A minibinder against serine acetyltransferase

A single phenylalanine marks this site on serine acetyltransferase from Bacillota. It sits in a loop, while much of the remaining surface consists of short strands rich in isoleucine and valine, with exposed backbone available for hydrogen bonding.

Target sequence: MKKGVTIYHHGSIIINGDARIGQNCTLHGMNCIGNNGKSFAAPIIGDNVDIGVGAKIIGAVRVGNNVKIGANAVVFKDVPSNCTVVGNPMRIIQH

Starting binder: QYHIIIQMNPRQTLLSPVRILRQLAAAQPSPRLSRALRRALRLLERLARRYRGEPVPGARDSREEAPGVTMRETFDESSGRVTTEFTINPQ

Modelled complex:
């Protein structure tokens, strides 16, 4: 069984070359994983992260494991493991 | 049609985009998308081998093709960034 980063929908994905994305992650499309223009540090994303369509992960943030990022959410702060993130500005829903 | 755009910070090598594209190519459940991503990876690896260890200069406004894949690489002098864009139409 192979685990990696799956893309599900047609469309655009923009990824900064320094971003790290863990195992068993899904990009649903229209996503940006990039720096915030203030530094070149890029997001570090853990395992089992589901990144909803249109969601953006921006800046020197760490996203934990087993996280669901809702469609069109904008992640600009660290996210603990086992959470759902929704909205802009982002809100964290702990499980 | 998929558009995969990998932006490099200044002074990065092409090894960072290769790492990301390898990760994508290994994981897709669609055989047509997986084959197209592996073709894209081969194009990028050839370019990265040629320019290993150096930023891509402006003369790297280049376009490479394989079945179902177009790779375009551009250098933005104002930001110092290289952008590698793949347009992928699985066959």
């Amino acid at each position: 069984m192979k685990k990696g980063v799956t893309i599900y929908h047609h469309g655009s994905i923009i990824i900064n070359g320094d971003a790290r994305i863990g195992q068993n992650c899904t990009l649903h499309g229209m996503n940006c994983i990039g720096n915030n223009g203030k530094s070149f540090a890029a997001p570090i994303i853990g395992d089992n992260v589901d990144i909803g369509v249109g969601a953006k992960i921006i800046g020197a943030v760490r996203v934990g494991n087993n996280v669901k990022i809702g469609a069109n959410a904008v992640v600009f702060k660290d996210v603990p493991s086992n959470c759902t993130v929704v909205g802009n500005p982002m809100r964290i829903i702990q499980h | 049609q998929y558009h995969i755009i990998i932006q490099m910070n200044p002074r990065q090598t092409l090894l960072s985009p290769v790492r990301i594209l390898r990760q994508l190519a290994a994981a897709q459940p669609s055989p047509r998308l997986s084959r197209a991503l592996r073709r894209a990876l081969r194009l990028l690896e050839r370019l990265a081998r040629r320019y290993r260890g150096e930023p891509v200069p402006g003369a790297r406004d280049s376009r490479e093709e394989a079945p179902g894949v177009t790779m375009r690489e551009t250098f933005d002098e104002s930001s110092g960034r290289v952008t590698t864009e793949f347009t992928i139409n699985p066959q």

All structures and binding outcomes here are computed, and none has been measured. Residues belong to the binder unless labelled as the target's. At the start, the binder's first strand pairs with target G11 to G17, the following loop meets target F40, and the first helix covers target V5, I7 and I15. Each variant modifies the best design so far.

Variant 1. Q1H+Y2Q+A27F alters Q1, backbone-paired with target G11; first-strand Y2, against target I7, H9 and H10; and loop residue A27, against target G4 and V5. The model rates binding less likely. H1 keeps the pairing, Q2 bonds to target H9's backbone, and F27 shifts to target K3 and G4. Losing the tyrosine's broad packing may be the cost.

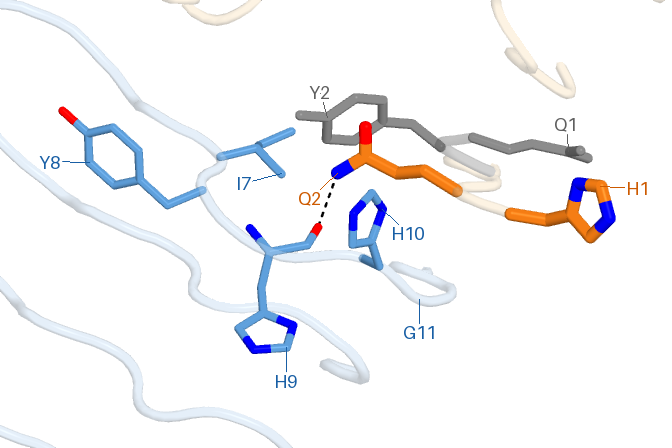
Y2Q and Q1H beside target I7 to G11, with old side chains gray, new ones orange and target residues blue. Throughout, dashed lines are the polar contacts of just the one model drawn; a bond that most other predictions lack is treated as absent in the text.

Variant 2. S16N+I20N+Q23S changes the first helix, where S16 touches target G17, I20 covers target I15 and G17, and Q23 meets target V5 while bonding to the backbone of target I21 and G22. Predicted binding becomes far less likely. N16 and N20 find other contacts, but S23 hardly reaches the target. Lost hydrophobic cover and shorter reach probably both matter.

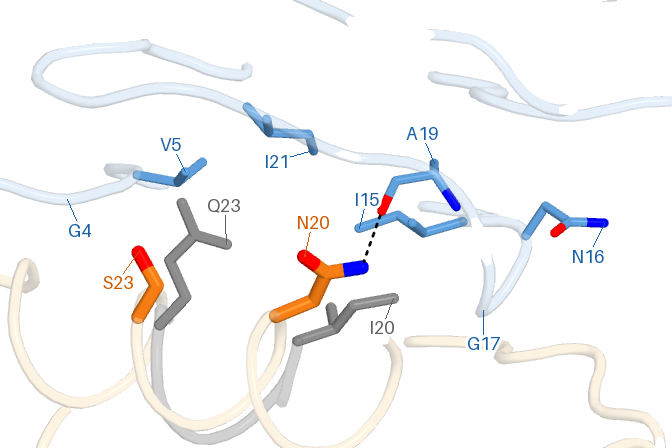
I20N and Q23S near target V5, I15, G17, A19 and I21.

Variant 3. A26D+Q28L+R81H replaces helical A26, grazing target K2; loop residue Q28, bonded to the backbone of target V5 and I7; and fourth-strand R81, bonded to target N35. This variant is far less likely to bind, by the model. It cannot be placed reliably, so new contacts are unknown. Leucine's inability to make glutamine's side-chain hydrogen bonds is one possible cause.

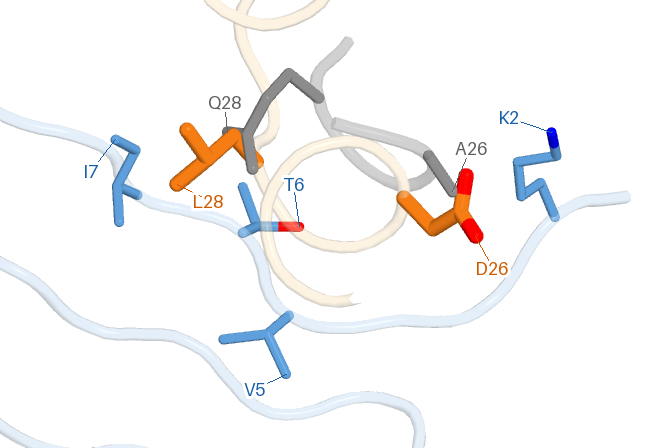
Q28L and A26D laid onto the earlier design's pose, near target K2, V5, T6 and I7.

Variant 4. In R19W+A26Q+P29W, the original helical R19 lies along target R20 and bonds to the backbone of target G17 and A19. A26 grazes target K2, and loop residue P29 touches target T6. The modelled likelihood of binding falls sharply. No dependable arrangement emerges, though tryptophan seems a poor substitute for a flexible side chain with several hydrogen-bond donors.

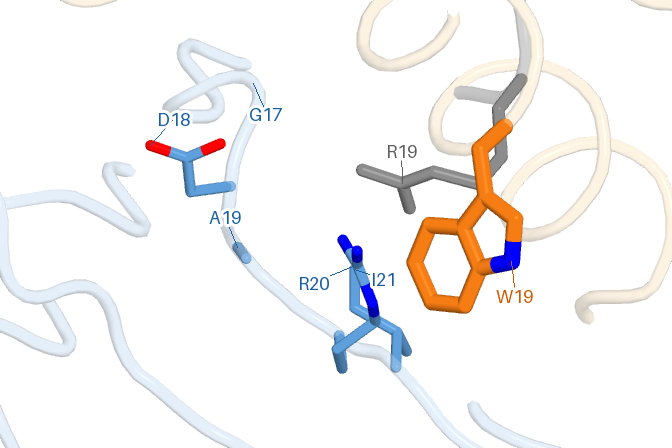
R19W beside target G17 to I21.

Variant 5. Q1S+Q12A+R63T involves Q1, paired with target G11; loop residue Q12, bonded to target D18; and second-strand R63, which has no steady contact. The model finds it more likely to bind, and all three replacements carry forward. S1 keeps the pairing and adds a backbone hydrogen bond to target H10, which may help. A12 gives up target D18, suggesting that bond is dispensable.

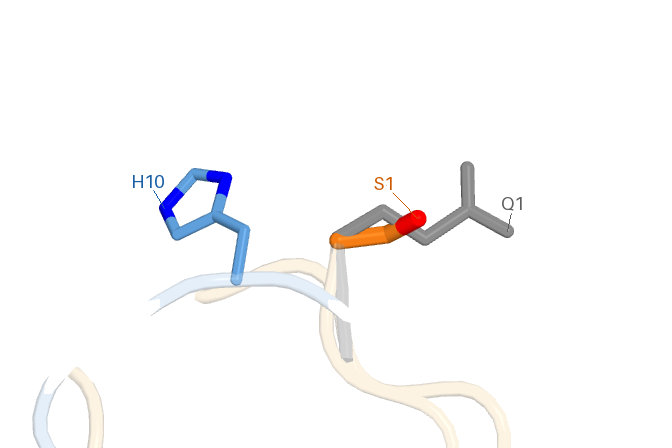
Q1S beside target H10.

Variant 6. L24I+R50E+E73V changes helical L24, resting on target V5, and two positions off the interface in the second helix and third strand. Binding is more likely by prediction, making this the best design so far. I24 touches both target V5 and I7. Its branched shape may suit that hydrophobic patch, although the other replacements could contribute.

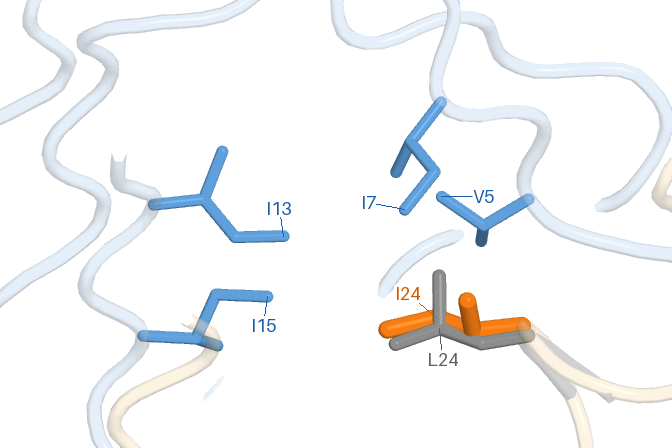
L24I near target V5, I7, I13 and I15.

Variant 7. N9L+R19L+L33K replaces loop residue N9, bonded to target N16, D18 and the F40 backbone; R19, bonded to target G17 and A19; and second-helix L33, against target I7. The model makes binding much less likely. L9 offers only packing, L19 disengages, and K33 merely brushes target I7. Removing two sets of hydrogen bonds is a plausible explanation.

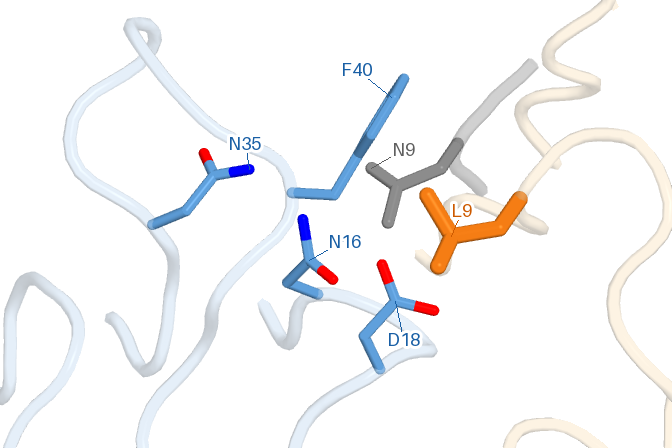
N9L among target N16, D18, N35 and F40.

Variant 8. Y2R+P10L+I24M changes three packing residues: Y2 on target I7, H9 and H10, loop residue P10 on target F40, and I24 on target V5 and I7. The computed chance of binding drops steeply. M24 retains both partners, but R2 keeps only target H10, L10 leaves target F40, and pairing with target G11 disappears. The two rings may help seat the strand's ends.

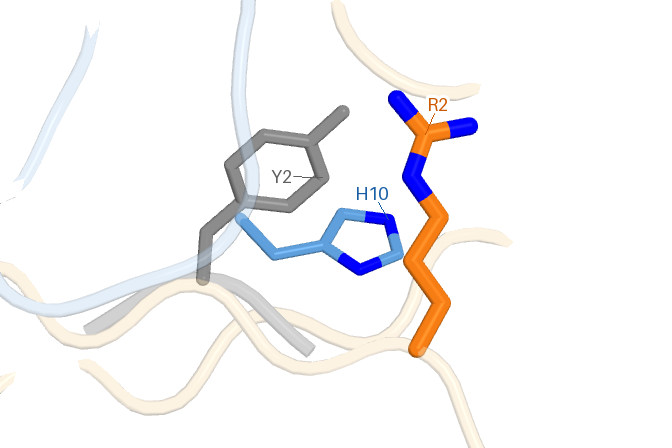
Y2R beside target H10, with the old binder laid onto the new pose.

Variant 9. Q7F+R19K+P29A alters first-strand Q7, backbone-paired with target I15 and G17; R19, bonded to target G17 and A19; and P29, now just grazing target T6. It is less likely to bind, the model indicates. F7 preserves the pairing and adds packing along target I14 to N16, while K19 and A29 lack steady contacts. Positive charge alone apparently cannot reproduce arginine's bonds.

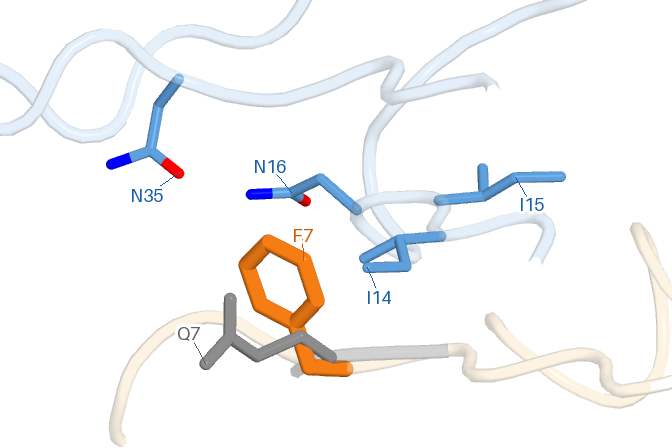
Q7F beside target I14, I15, N16 and N35.

Variant 10. N9V+Q28F+L33I replaces N9, bonded to target N16, D18 and F40; Q28, bonded to target V5 and I7; and L33, touching target I7. By the model, binding is far less likely. The binder's placement is too uncertain to read, but losing both hydrogen-bonding amides may be responsible.

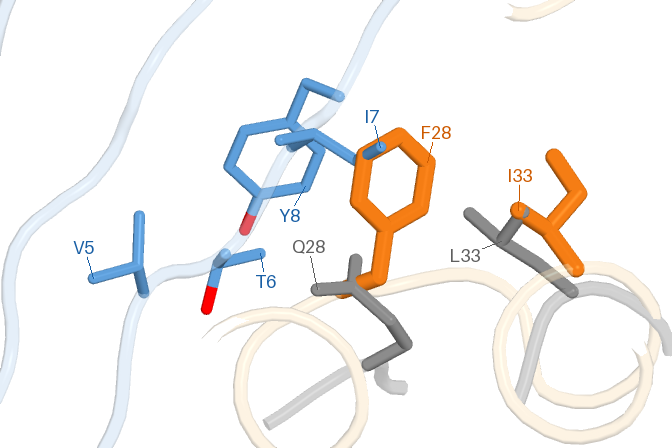
Q28F and L33I laid onto the earlier design's pose, beside target V5 to Y8.

Variant 11. I20N+I24L+A27W changes I20 over target I15 and G17, I24 over target V5 and I7, and A27 against target G4 to T6. The predicted likelihood of binding is much lower. N20 bonds to target G17's backbone, L24 keeps its partners, and W27 shifts to target K3 and G4. Polarity at 20 and bulk at 27 are both suspects, echoing variants 2 and 1.

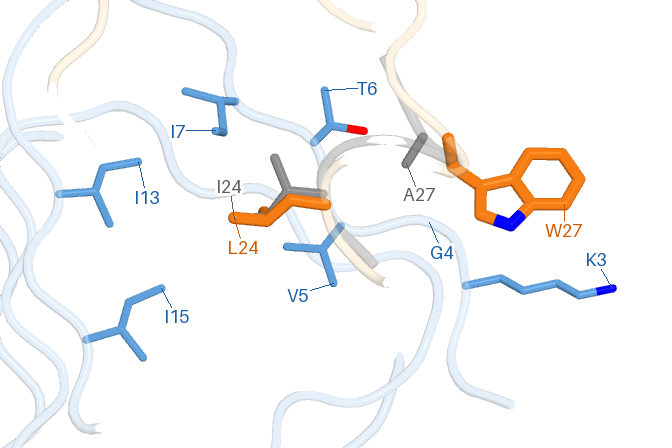
A27W and I24L near target K3 to I7, I13 and I15.

Variant 12. A59L+E64D+V82G affects a loop, the second strand and the fourth strand, at positions without steady target contact. The model judges binding more likely, so all three are kept. The new residues also stay off the target, while Q7 regains packing against target I14 and R81 its bond to target N35. The effect may be indirect, and the contacts do not establish its cause.

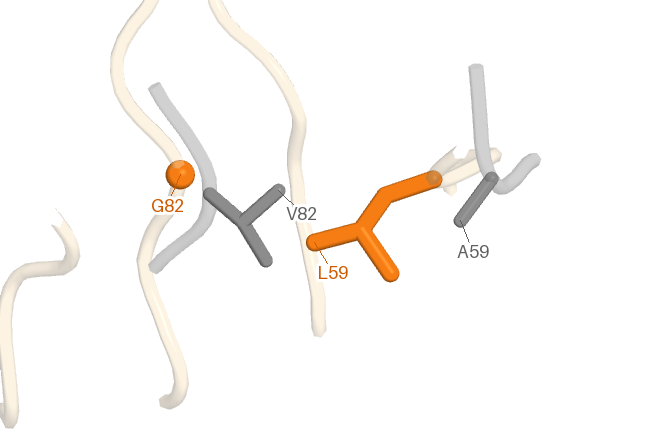
A59L and V82G, with no target residue close enough to draw.

Variant 13. S1N+R19Q+Q28A replaces S1, bonded to target H10 and G11; R19, bonded to target G17 and A19; and Q28, bonded to target V5 and I7. Binding looks far less likely in the model. N1 preserves its backbone bonds, but Q19 and A28 lose steady contact, pointing to those two positions.

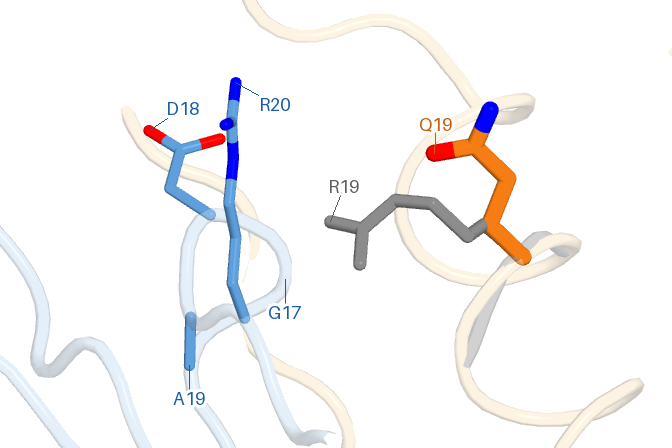
R19Q beside target G17 to R20.

Variant 14. Q7L+Q28V+R81A changes Q7, lying against target I14; Q28, bonded to target V5 and I7; and R81, bonded to target N35. The result is predicted to be much less likely to bind. L7 maintains packing and strand pairing, whereas V28 and A81 disengage and L33 leaves target I7. The missing side-chain hydrogen bonds are the likelier cause.

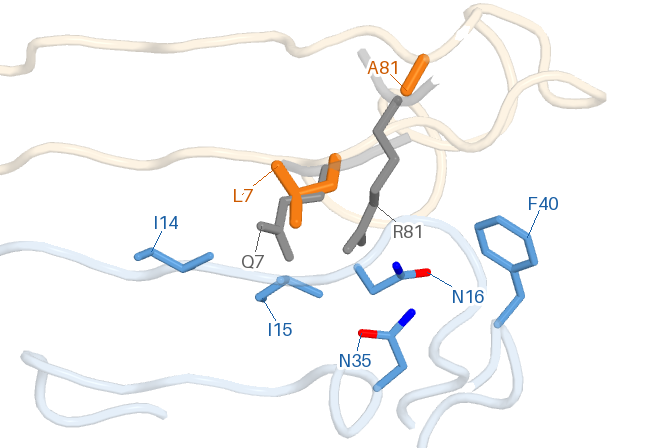
Q7L and R81A near target I14, I15, N16, N35 and F40.

Variant 15. T13N+D64E+S78K alters two loop positions and one in the second strand, none steadily touching the target. The model finds binding about equally likely, and the replacements are not kept. The new residues remain off the interface. Bonds from S16 to target G17 and R81 to target N35 disappear, suggesting neither is essential.

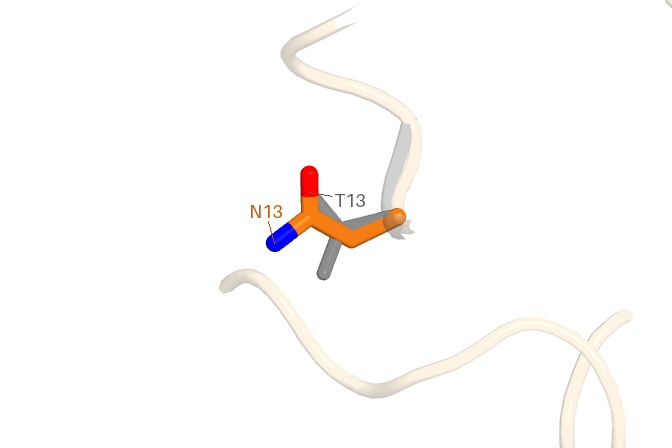
T13N, with no target residue close enough to draw.

Variant 16. I4L+P10Y+Q23K replaces first-strand I4 on target I13, P10 on target F40, and Q23 against target V5 and I21. Modelled binding is far less likely. L4 keeps its contact, and K23 retains its hydrogen bonds but stops packing against target V5. Both Y10 and N9 lose target F40, so proline may be holding this loop in shape.

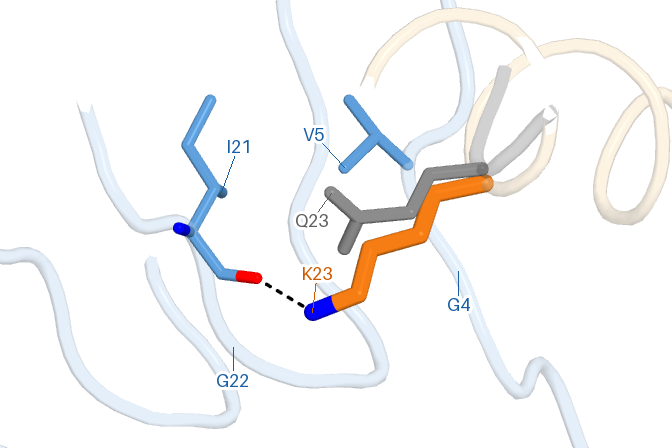
Q23K near target G4, V5, I21 and G22.

Variant 17. S16H+R19Y+Q28N changes three residues bonded to target backbone: S16 at target G17, R19 at target G17 and A19, and Q28 at target V5 and I7. The model gives it a much lower chance of binding. H16 and Y19 only skim the surface, and N28 keeps just the bond to target I7. The shorter amide probably cannot span both partners.

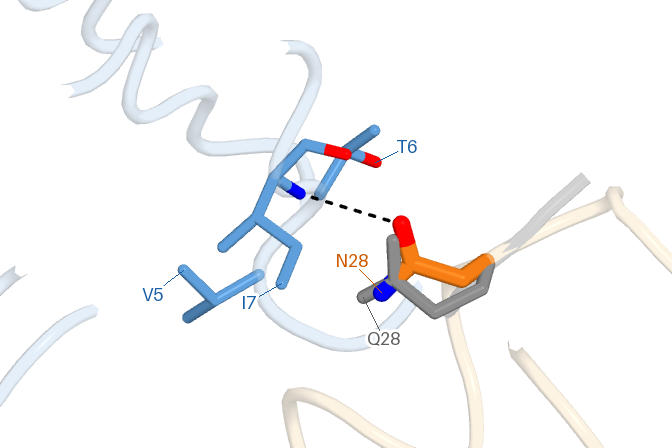
Q28N beside target V5, T6 and I7.

The best design overall is variant 12, carrying Q1S+Q12A+L24I+R50E+A59L+R63T+E64D+E73V+V82G. By the model, it is far more likely to bind than the starting binder, and its interface is confidently predicted.

Final sequence: SYHIIIQMNPRATLLSPVRILRQIAAAQPSPRLSRALRRALRLLERLAREYRGEPVPGLRDSTDEAPGVTMRVTFDESSGRGTTEFTINPQ

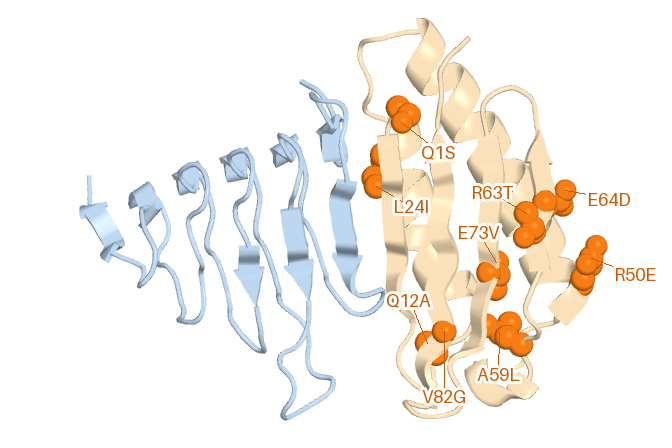
The whole final complex, with the target pale blue, the binder pale orange and side chains that differ from the start as orange spheres.

The predictions favor a binder that satisfies this target's exposed backbone and covers its hydrophobic strands. Because replacements always come in groups, preferences at single positions are inferences. Binder positions 1, 3, 5 and 7 pair with target G11 to G17 through their backbones, flanked by aromatic Y2 at one end and the N9 amide and rigid P10 at target F40. Long hydrogen-bonding side chains suit positions 19, 23 and 28, with arginine favored at 19 despite neighboring target R20, and glutamine at the other two. I20, I24 and L33 supply hydrophobic cover for target V5, I7 and I15, while small A27 fits against target G4 and V5.

The predictions disfavor replacing R19 or Q28, even with close relatives, and removing Y2 or P10. They also argue against hydrophobic residues at 9, asparagine at 20 and large rings at 27. Position 12 and residues away from the interface appear to offer the most room for change.